# Refining a minibinder against spermidine N(1)-acetyltransferase

A leucine on a surface helix of Brevibacillus spermidine N(1)-acetyltransferase offers a hydrophobic knob, around which a 65-residue minibinder gathers side chains from its first helix and N-terminal loop.

Target sequence: MITDYPVLVTERLMLLHLSLHQADDLFEIFSKEETTHHVPRKIHKSKLDTVLYLEKRMADCAEKKAFIWAIYHRESGKTIGVAGLFQYAEKEKSASLGAVLHPDYRGKGMTYESLRAVMAYGFKEIGLVRMEGKCEATNTLSERVMQRLGMVYEGTLRKNVLIKGELRDSKVYSVLQDEYMEDD

Starting binder: MKKQYSLFDDYDPDDPDDRILRLAVEIFYYYEKTGDAERAKELGEKNLGDNPAAQFVYENRIKNA

Co-folded model of the target and the binder:
């Protein structure tokens, strides 16, 4: 049973444990309407909404249901997103992989950089056999990140997510431990 | 309880359990503003039940205040 998990370090980023110190930077991200275009999430209208998000996610991590980090961008000194593993199924050795990044930091390979580190931790340290990722079907940027991570398309779930009043499709990708080891 | 769908999708004001989490945070804000740790502990112990996220807030922000 995992009771603790490390900070992760990459070229441009540090993946830090969640804390309330990140609330201002994360509120800047979660209050932007454009961050809701492809996910079933409400806009954060006040910092309290972001504090509630953080407390709930920290509780999930304390219960070992998830492994979630804040993405710290070393050059700017800002928290620019979150990344992690969710829906951890210890018996099945599986989890869901996900990230969100501040819109101004997208398109620079940082989501990939974050998720590559999370994926390495999940396979090498947690001992996962399978990681899964989902994105709303028109979220081409997220789909390309999953493809770049070496994940394999498994299918489209039809009309399974409600986003801004519209039922939409989701694409499902996965990656297996032995596929990851070949990439290293 | 519903499974997580994404990193964004945690707090639901229509979910009774999430409202208890909000109460835990409001009790902590009461303590921050007033300094009344004993009252905050009393409120937390009476009102938060066994909700895991609310208990996380209580244990980390209130109980040892």
């Amino acid at each position: 049973m995992i009771t603790d998990y490390p900070v992760l370090v990459t070229e441009r980023l540090m993946l830090l444990h969640l804390s309330l110190h990140q609330a201002d930077d994360l509120f800047e991200i979660f209050s932007k309407e454009e961050t809701t275009h492809h996910v079933p999430r409400k806009i954060h209208k006040s910092k309290l909404d972001t504090v509630l998000y953080l407390e709930k996610r920290m509780a999930d991590c304390a219960e070992k249901k998830a492994f979630i980090w804040a993405i710290y961008h070393r050059e700017s000194g800002k928290t620019i997103g979150v990344a992690g593993l969710f829906q951890y199924a210890e018996k099945e050795k599986s989890a869901s992989l996900g990230a969100v990044l501040h819109p101004d930091y997208r398109g620079k390979g940082m989501t990939y950089e974050s998720l590559r580190a999370v994926m390495a931790y999940g396979f090498k340290e947690i001992g996962l056999v399978r990681m899964e990722g989902k994105c709303e079907a028109t979220n081409t940027l997220s789909e390309r990140v999953m493809q770049r991570l070496g994940m394999v398309y498994e299918g489209t779930l039809r009309k399974n997510v409600l986003i801004k009043g519209e039922l939409r499709d989701s694409k499902v990708y996965s990656v297996l431990q032995d596929e990851y080891m070949e990439d290293d | 309880m519903k499974k997580q769908y994404s990193l964004f999708d945690d707090y639901d004001p229509d979910d009774p359990d999430d409202r208890i989490l909000r109460l835990a945070v409001e009790i902590f804000y009461y303590y921050e503003k007033t300094g009344d740790a004993e009252r905050a502990k009393e409120l937390g112990e009476k009102n938060l039940g066994d909700n895991p996220a609310a208990q996380f807030v209580y244990e980390n922000r209130i109980k040892n205040a």

That knob is the target's Leu52. Each step makes one or two replacements in the template, meaning the best design so far. Every structure and every effect on binding described here comes from computation, and none from measurement.

## Step 1: leucine 7 to glutamate

Changing leucine 7 to glutamate, in the binder's N-terminal loop, is expected to help. Both side chains touch target Phe86 and Gly98, but glutamate gives up Ile68, Val82 and Ala99, and the backbone hydrogen bond moves from target Tyr53 to Arg57. Binder Asp14 also gains a salt bridge with target Lys42, so a resettled loop may outweigh the lost hydrophobic contact. Glu7 enters the template.

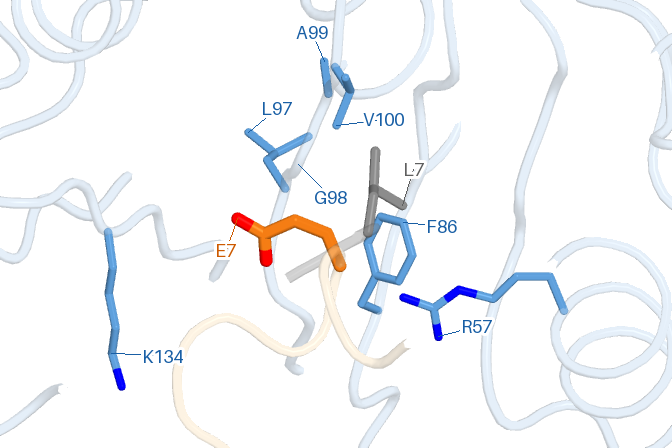
Leucine 7 (old side chain, gray) to glutamate (new, orange), with target residues including Arg57, Phe86 and Gly98 in blue. These views use one predicted model apiece and draw its polar contacts as dashes; the discussion ignores those that don't recur across predictions.

## Step 2: phenylalanine 8 to aspartate

Replacing the neighbouring phenylalanine 8 with aspartate is predicted to be harmless. Aspartate keeps the ring's contact with target Val39 and adds Pro40, while binder Asp10 loses its salt bridge to target Arg41. An aromatic ring seems dispensable here, but the template stays unchanged.

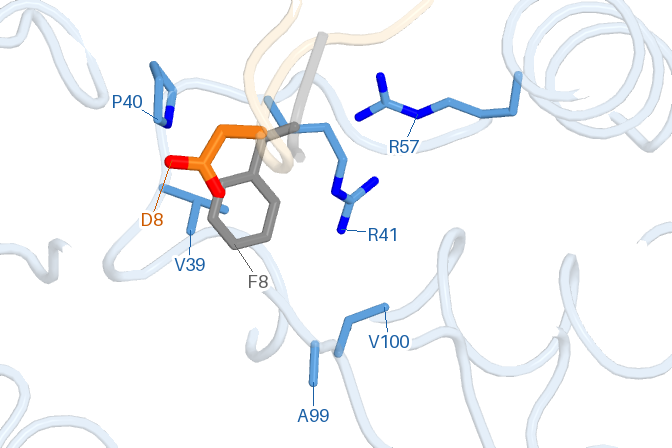
Phenylalanine 8 to aspartate, beside target Val39, Pro40 and Arg41.

## Step 3: serine 6 to tyrosine, aspartate 9 to alanine

Two loop replacements, serine 6 to tyrosine and aspartate 9 to alanine, leave the modelled interaction about as strong. The binder shifts, and position 6 trades target Arg57 and Gln87 for a patch including Val39, Lys134 and Ser170. Alanine cannot keep aspartate's salt bridge to target Lys56. Gains and losses may cancel, and neither replacement is kept.

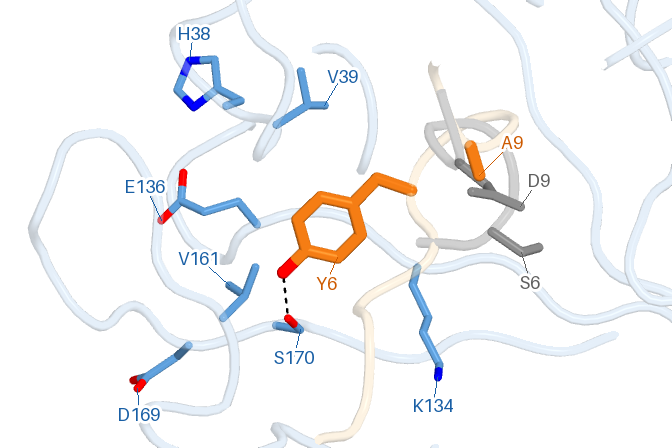
Serine 6 to tyrosine and aspartate 9 to alanine, with the old binder overlaid on the new pose, near target Val39, Lys134 and Ser170.

## Step 4: alanine 53 to glutamate

In the binder's third helix, alanine 53 to glutamate is expected to hurt badly. Alanine only grazes target Lys56 and Ala59, and with glutamate the binder cannot be placed reliably. The longer, charged side chain may lack room or be repelled by target Asp60. The template keeps alanine.

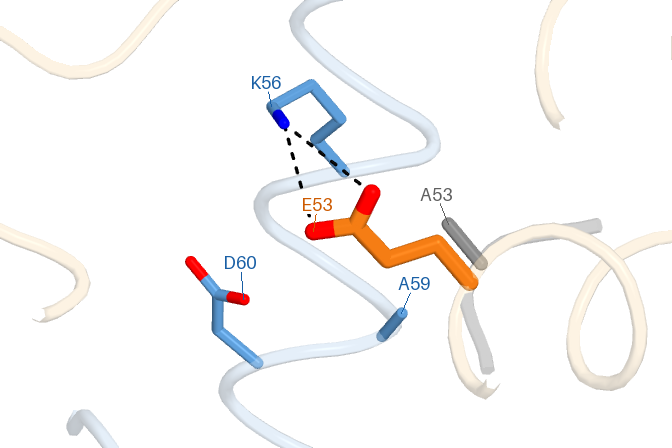
Alanine 53 to glutamate, with target Lys56, Ala59 and Asp60.

## Step 5: aspartate 10 and leucine 21 to asparagine

Turning both aspartate 10 and leucine 21 into asparagine is predicted to be very harmful. In the template, loop residue Asp10 pairs with target Arg41 and hydrogen-bonds to His44, while Leu21 in the first helix rests against target Leu52 and Lys56. The variant has no dependable binding mode and is dropped. Losing either the charge or the hydrophobic contact could be responsible.

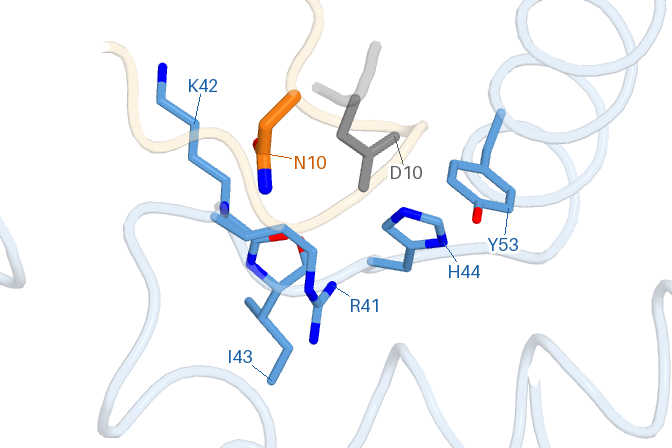
Aspartate 10 to asparagine, overlaid on the earlier pose, near target Arg41, His44 and Tyr53.

## Step 6: lysine 3 to tyrosine

Near the binder's N-terminus, lysine 3 to tyrosine is predicted to make little difference. Lysine just brushes target Gln87 and tyrosine finds no lasting partner, which suggests a peripheral position. Lysine stays.

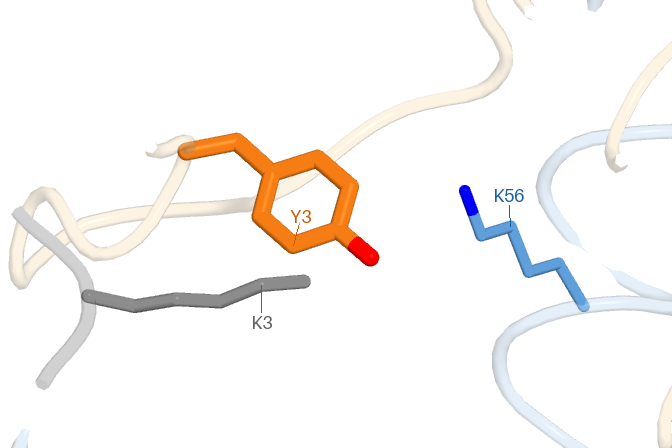
Lysine 3 to tyrosine, with the old binder overlaid on the new pose and target Lys56 shown.

## Step 7: valine 25 to leucine, phenylalanine 56 to threonine

With valine 25 changed to leucine and phenylalanine 56 to threonine, the modelled interaction gets much weaker. Val25, in the binder's first helix, touches target Leu52, and Phe56, in the third, covers target Met58, Ala59 and Ala62. No trustworthy complex emerges for the variant. Leucine might crowd the knob, or threonine might leave the nonpolar patch bare. Both are discarded.

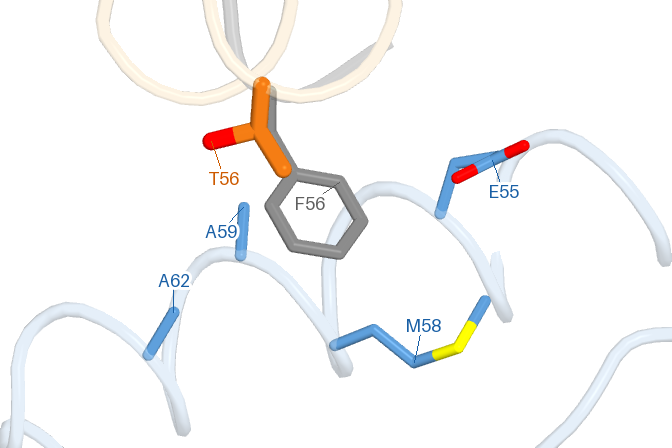
Phenylalanine 56 to threonine, overlaid on the earlier pose, beside target Met58, Ala59 and Ala62.

## Step 8: aspartate 9 to tryptophan, glutamine 55 to arginine

Together, aspartate 9 to tryptophan and glutamine 55 to arginine are predicted to be helpful. Position 9 gives up a salt bridge to target Lys56 and a backbone hydrogen bond to Arg57, and instead lays a broad ring against Leu52, Tyr53 and Lys56. Binder position 55, in the third helix, makes no lasting contact before or after. Tryptophan looks the likelier contributor, though this step cannot separate them. Both join the template.

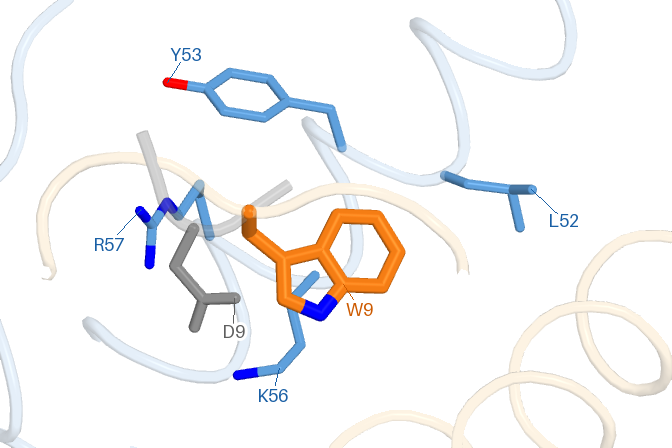
Aspartate 9 to tryptophan, among target Leu52, Tyr53, Lys56 and Arg57.

## Step 9: tyrosine 5 to phenylalanine, alanine 53 to leucine

Pairing tyrosine 5 to phenylalanine with alanine 53 to leucine is expected to hurt considerably. The loop's ring keeps its packing but loses hydrogen bonds to target Ser170 and the Glu136 backbone. Leucine presses on target Lys56, which alanine only skims, and binder Pro52 parts from target Glu63, perhaps because the added bulk nudges the third helix. Neither replacement is kept.

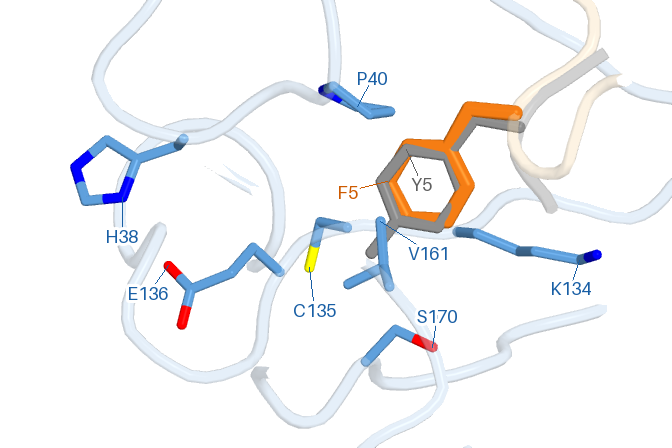
Tyrosine 5 to phenylalanine, near target Pro40, Glu136 and Ser170.

## Step 10: tyrosine 30 to phenylalanine

Tyrosine 30 to phenylalanine, in the binder's first helix, is predicted to be neutral. Neither ring steadily contacts the target, so the hydroxyl probably contributes little there. The template is unchanged.

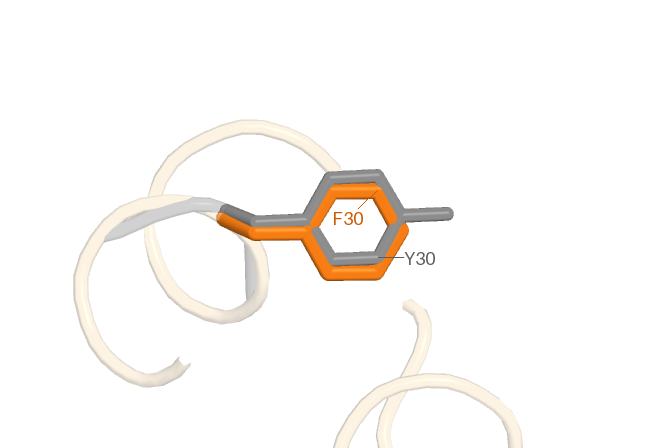
Tyrosine 30 to phenylalanine, with no target residue close enough to draw.

## Step 11: tyrosine 5 to phenylalanine

When tyrosine 5 alone becomes phenylalanine, the modelled interaction gets weaker. Packing around target Pro40, Lys134 and Val161 survives, but the hydrogen bonds to Glu136 and Ser170 vanish again. This points to a useful hydroxyl, and tyrosine stays. The larger loss in step 9 suggests that leucine at binder position 53 adds harm of its own.

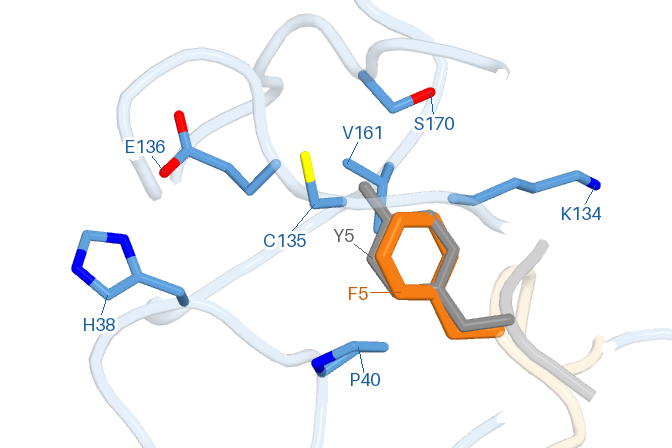
Tyrosine 5 to phenylalanine, with target Lys134, Glu136, Val161 and Ser170.

## Step 12: methionine 1 to asparagine

At the binder's tip, methionine 1 to asparagine is expected neither to help nor to hurt. Neither residue holds on to the target. Binder Tyr5, however, leaves target Pro40, Lys134 and Glu136 for Lys65, hinting that it has more than one acceptable resting place. Methionine remains.

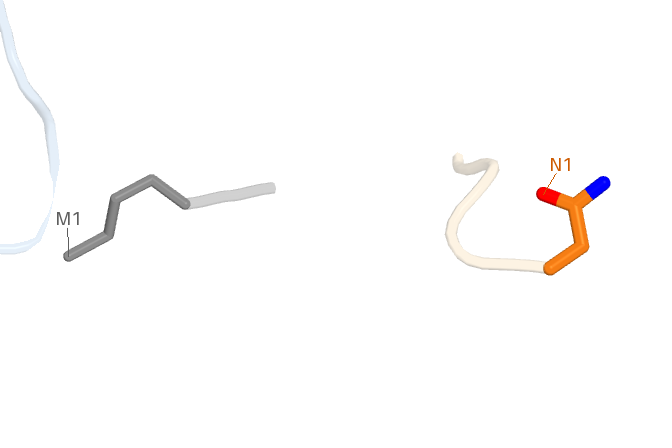
Methionine 1 to asparagine, with the old binder overlaid on the new pose and no target residue nearby.

## Step 13: tryptophan 9 to aspartate

Returning tryptophan 9 to aspartate is predicted to be very harmful. The salt bridge to target Lys56 comes back, but the packing against Leu52, Tyr53 and Lys56 goes, and the carboxylate lies near the like charge of target Asp60. Because binder Arg55 is still present, this isolates the value of tryptophan, which stays. Covering this surface apparently matters more than pairing a charge on it.

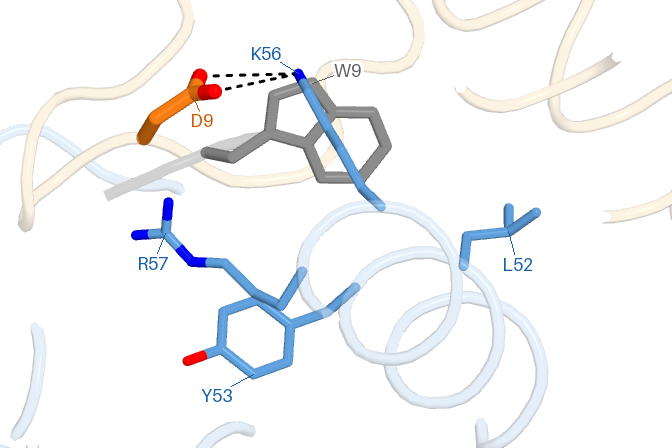
Tryptophan 9 to aspartate, beside target Leu52, Tyr53 and Lys56.

## Step 14: leucine 21 and tyrosine 29 to phenylalanine

Converting leucine 21 and tyrosine 29 to phenylalanine in the first helix makes the modelled interaction far weaker. Position 21 extends its reach from target Lys56 to include Leu52 and Glu55, position 29 slides from target Leu48 to Val51, and binder Pro52 loses target Glu63. The helices may sit less well despite the added contact. The pair is set aside.

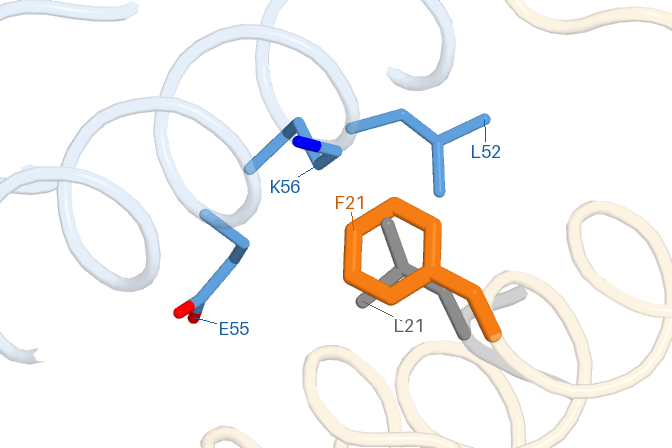
Leucine 21 to phenylalanine, with target Leu52, Glu55 and Lys56.

## Step 15: aspartate 10 to proline

Aspartate 10 to proline is expected to hurt severely. In this template, aspartate lies against target Arg41 and Lys42 and hydrogen-bonds to the latter's backbone. With proline, the binder's placement becomes uncertain. Proline restricts the backbone and lacks both an amide hydrogen and a carboxylate, any of which could upset the loop. Aspartate is retained.

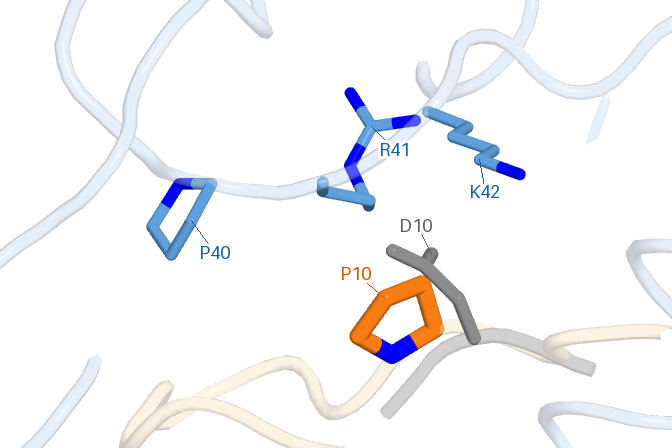
Aspartate 10 to proline, near target Pro40, Arg41 and Lys42.

## Step 16: alanine 65 to leucine

With alanine 65 changed to leucine at the binder's C-terminus, the modelled interaction gets stronger. Neither residue has a lasting target contact, and binder Tyr5 even loses its hydrogen bond to target Ser170, so the contacts do not explain the gain. Leu65 joins the template.

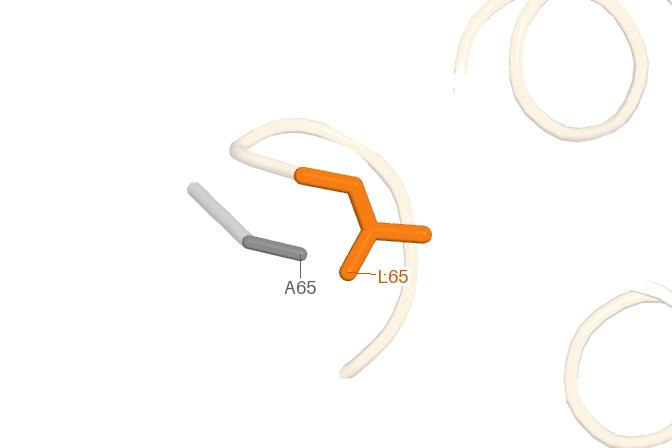
Alanine 65 to leucine, with no target residue within drawing range.

## Step 17: arginine 61 to glutamate

Reversing a charge in the third helix, arginine 61 to glutamate, is predicted to be harmful. Arginine leans on target Leu20 and forms a salt bridge with Glu55. Glutamate loses both and probably repels that same acid. The template keeps arginine.

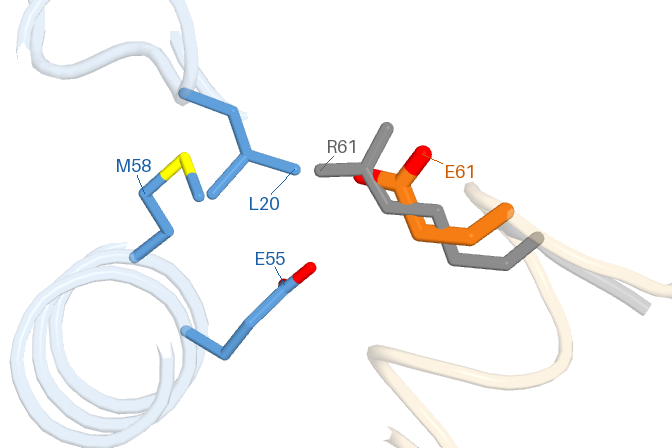
Arginine 61 to glutamate, with target Leu20, Glu55 and Met58.

## The resulting design

The best design comes from step 16 and carries leucine 7 to glutamate, aspartate 9 to tryptophan, glutamine 55 to arginine and alanine 65 to leucine. It is predicted to bind far better than the starting binder, with a confidently modelled interface.

Final binder: MKKQYSEFWDYDPDDPDDRILRLAVEIFYYYEKTGDAERAKELGEKNLGDNPAARFVYENRIKNL

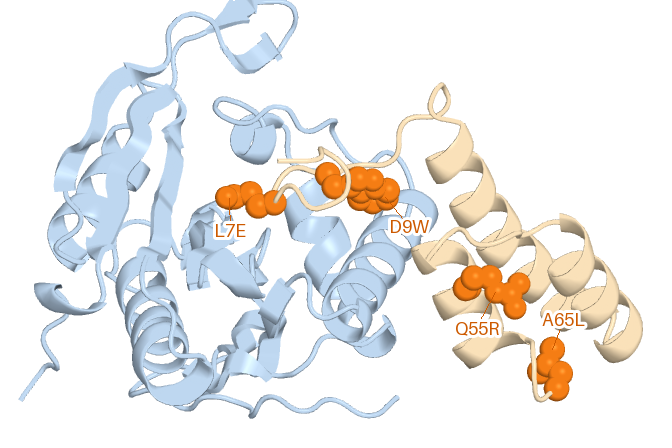
The whole final complex, with the target pale blue, the binder pale orange and the replaced side chains as orange spheres.

## What this target wants from a binder

In the binder's loop, the predictions favor tryptophan at position 9 against target Leu52, Tyr53 and Lys56, glutamate over leucine at 7, and aspartate at 10 beside target Arg41 and Lys42. They also prefer a hydroxyl-bearing ring at 5, although its partner varies and is target Glu63 in the final model.

On the binder's helices, they favor a small residue at 53 and a positive one at 61, facing target Glu55. Binder Leu21 and Val25 on target Leu52, Tyr29 on target Leu48, and Phe56 over target Met58, Ala59 and Ala62 supply hydrophobic packing that seems worth keeping, though these positions are only changed in pairs. Leucine at 65 is preferred for no evident reason.

The predictions argue against acidic residues at binder positions 9, 53 and 61, proline at 10, and probably added bulk at 53.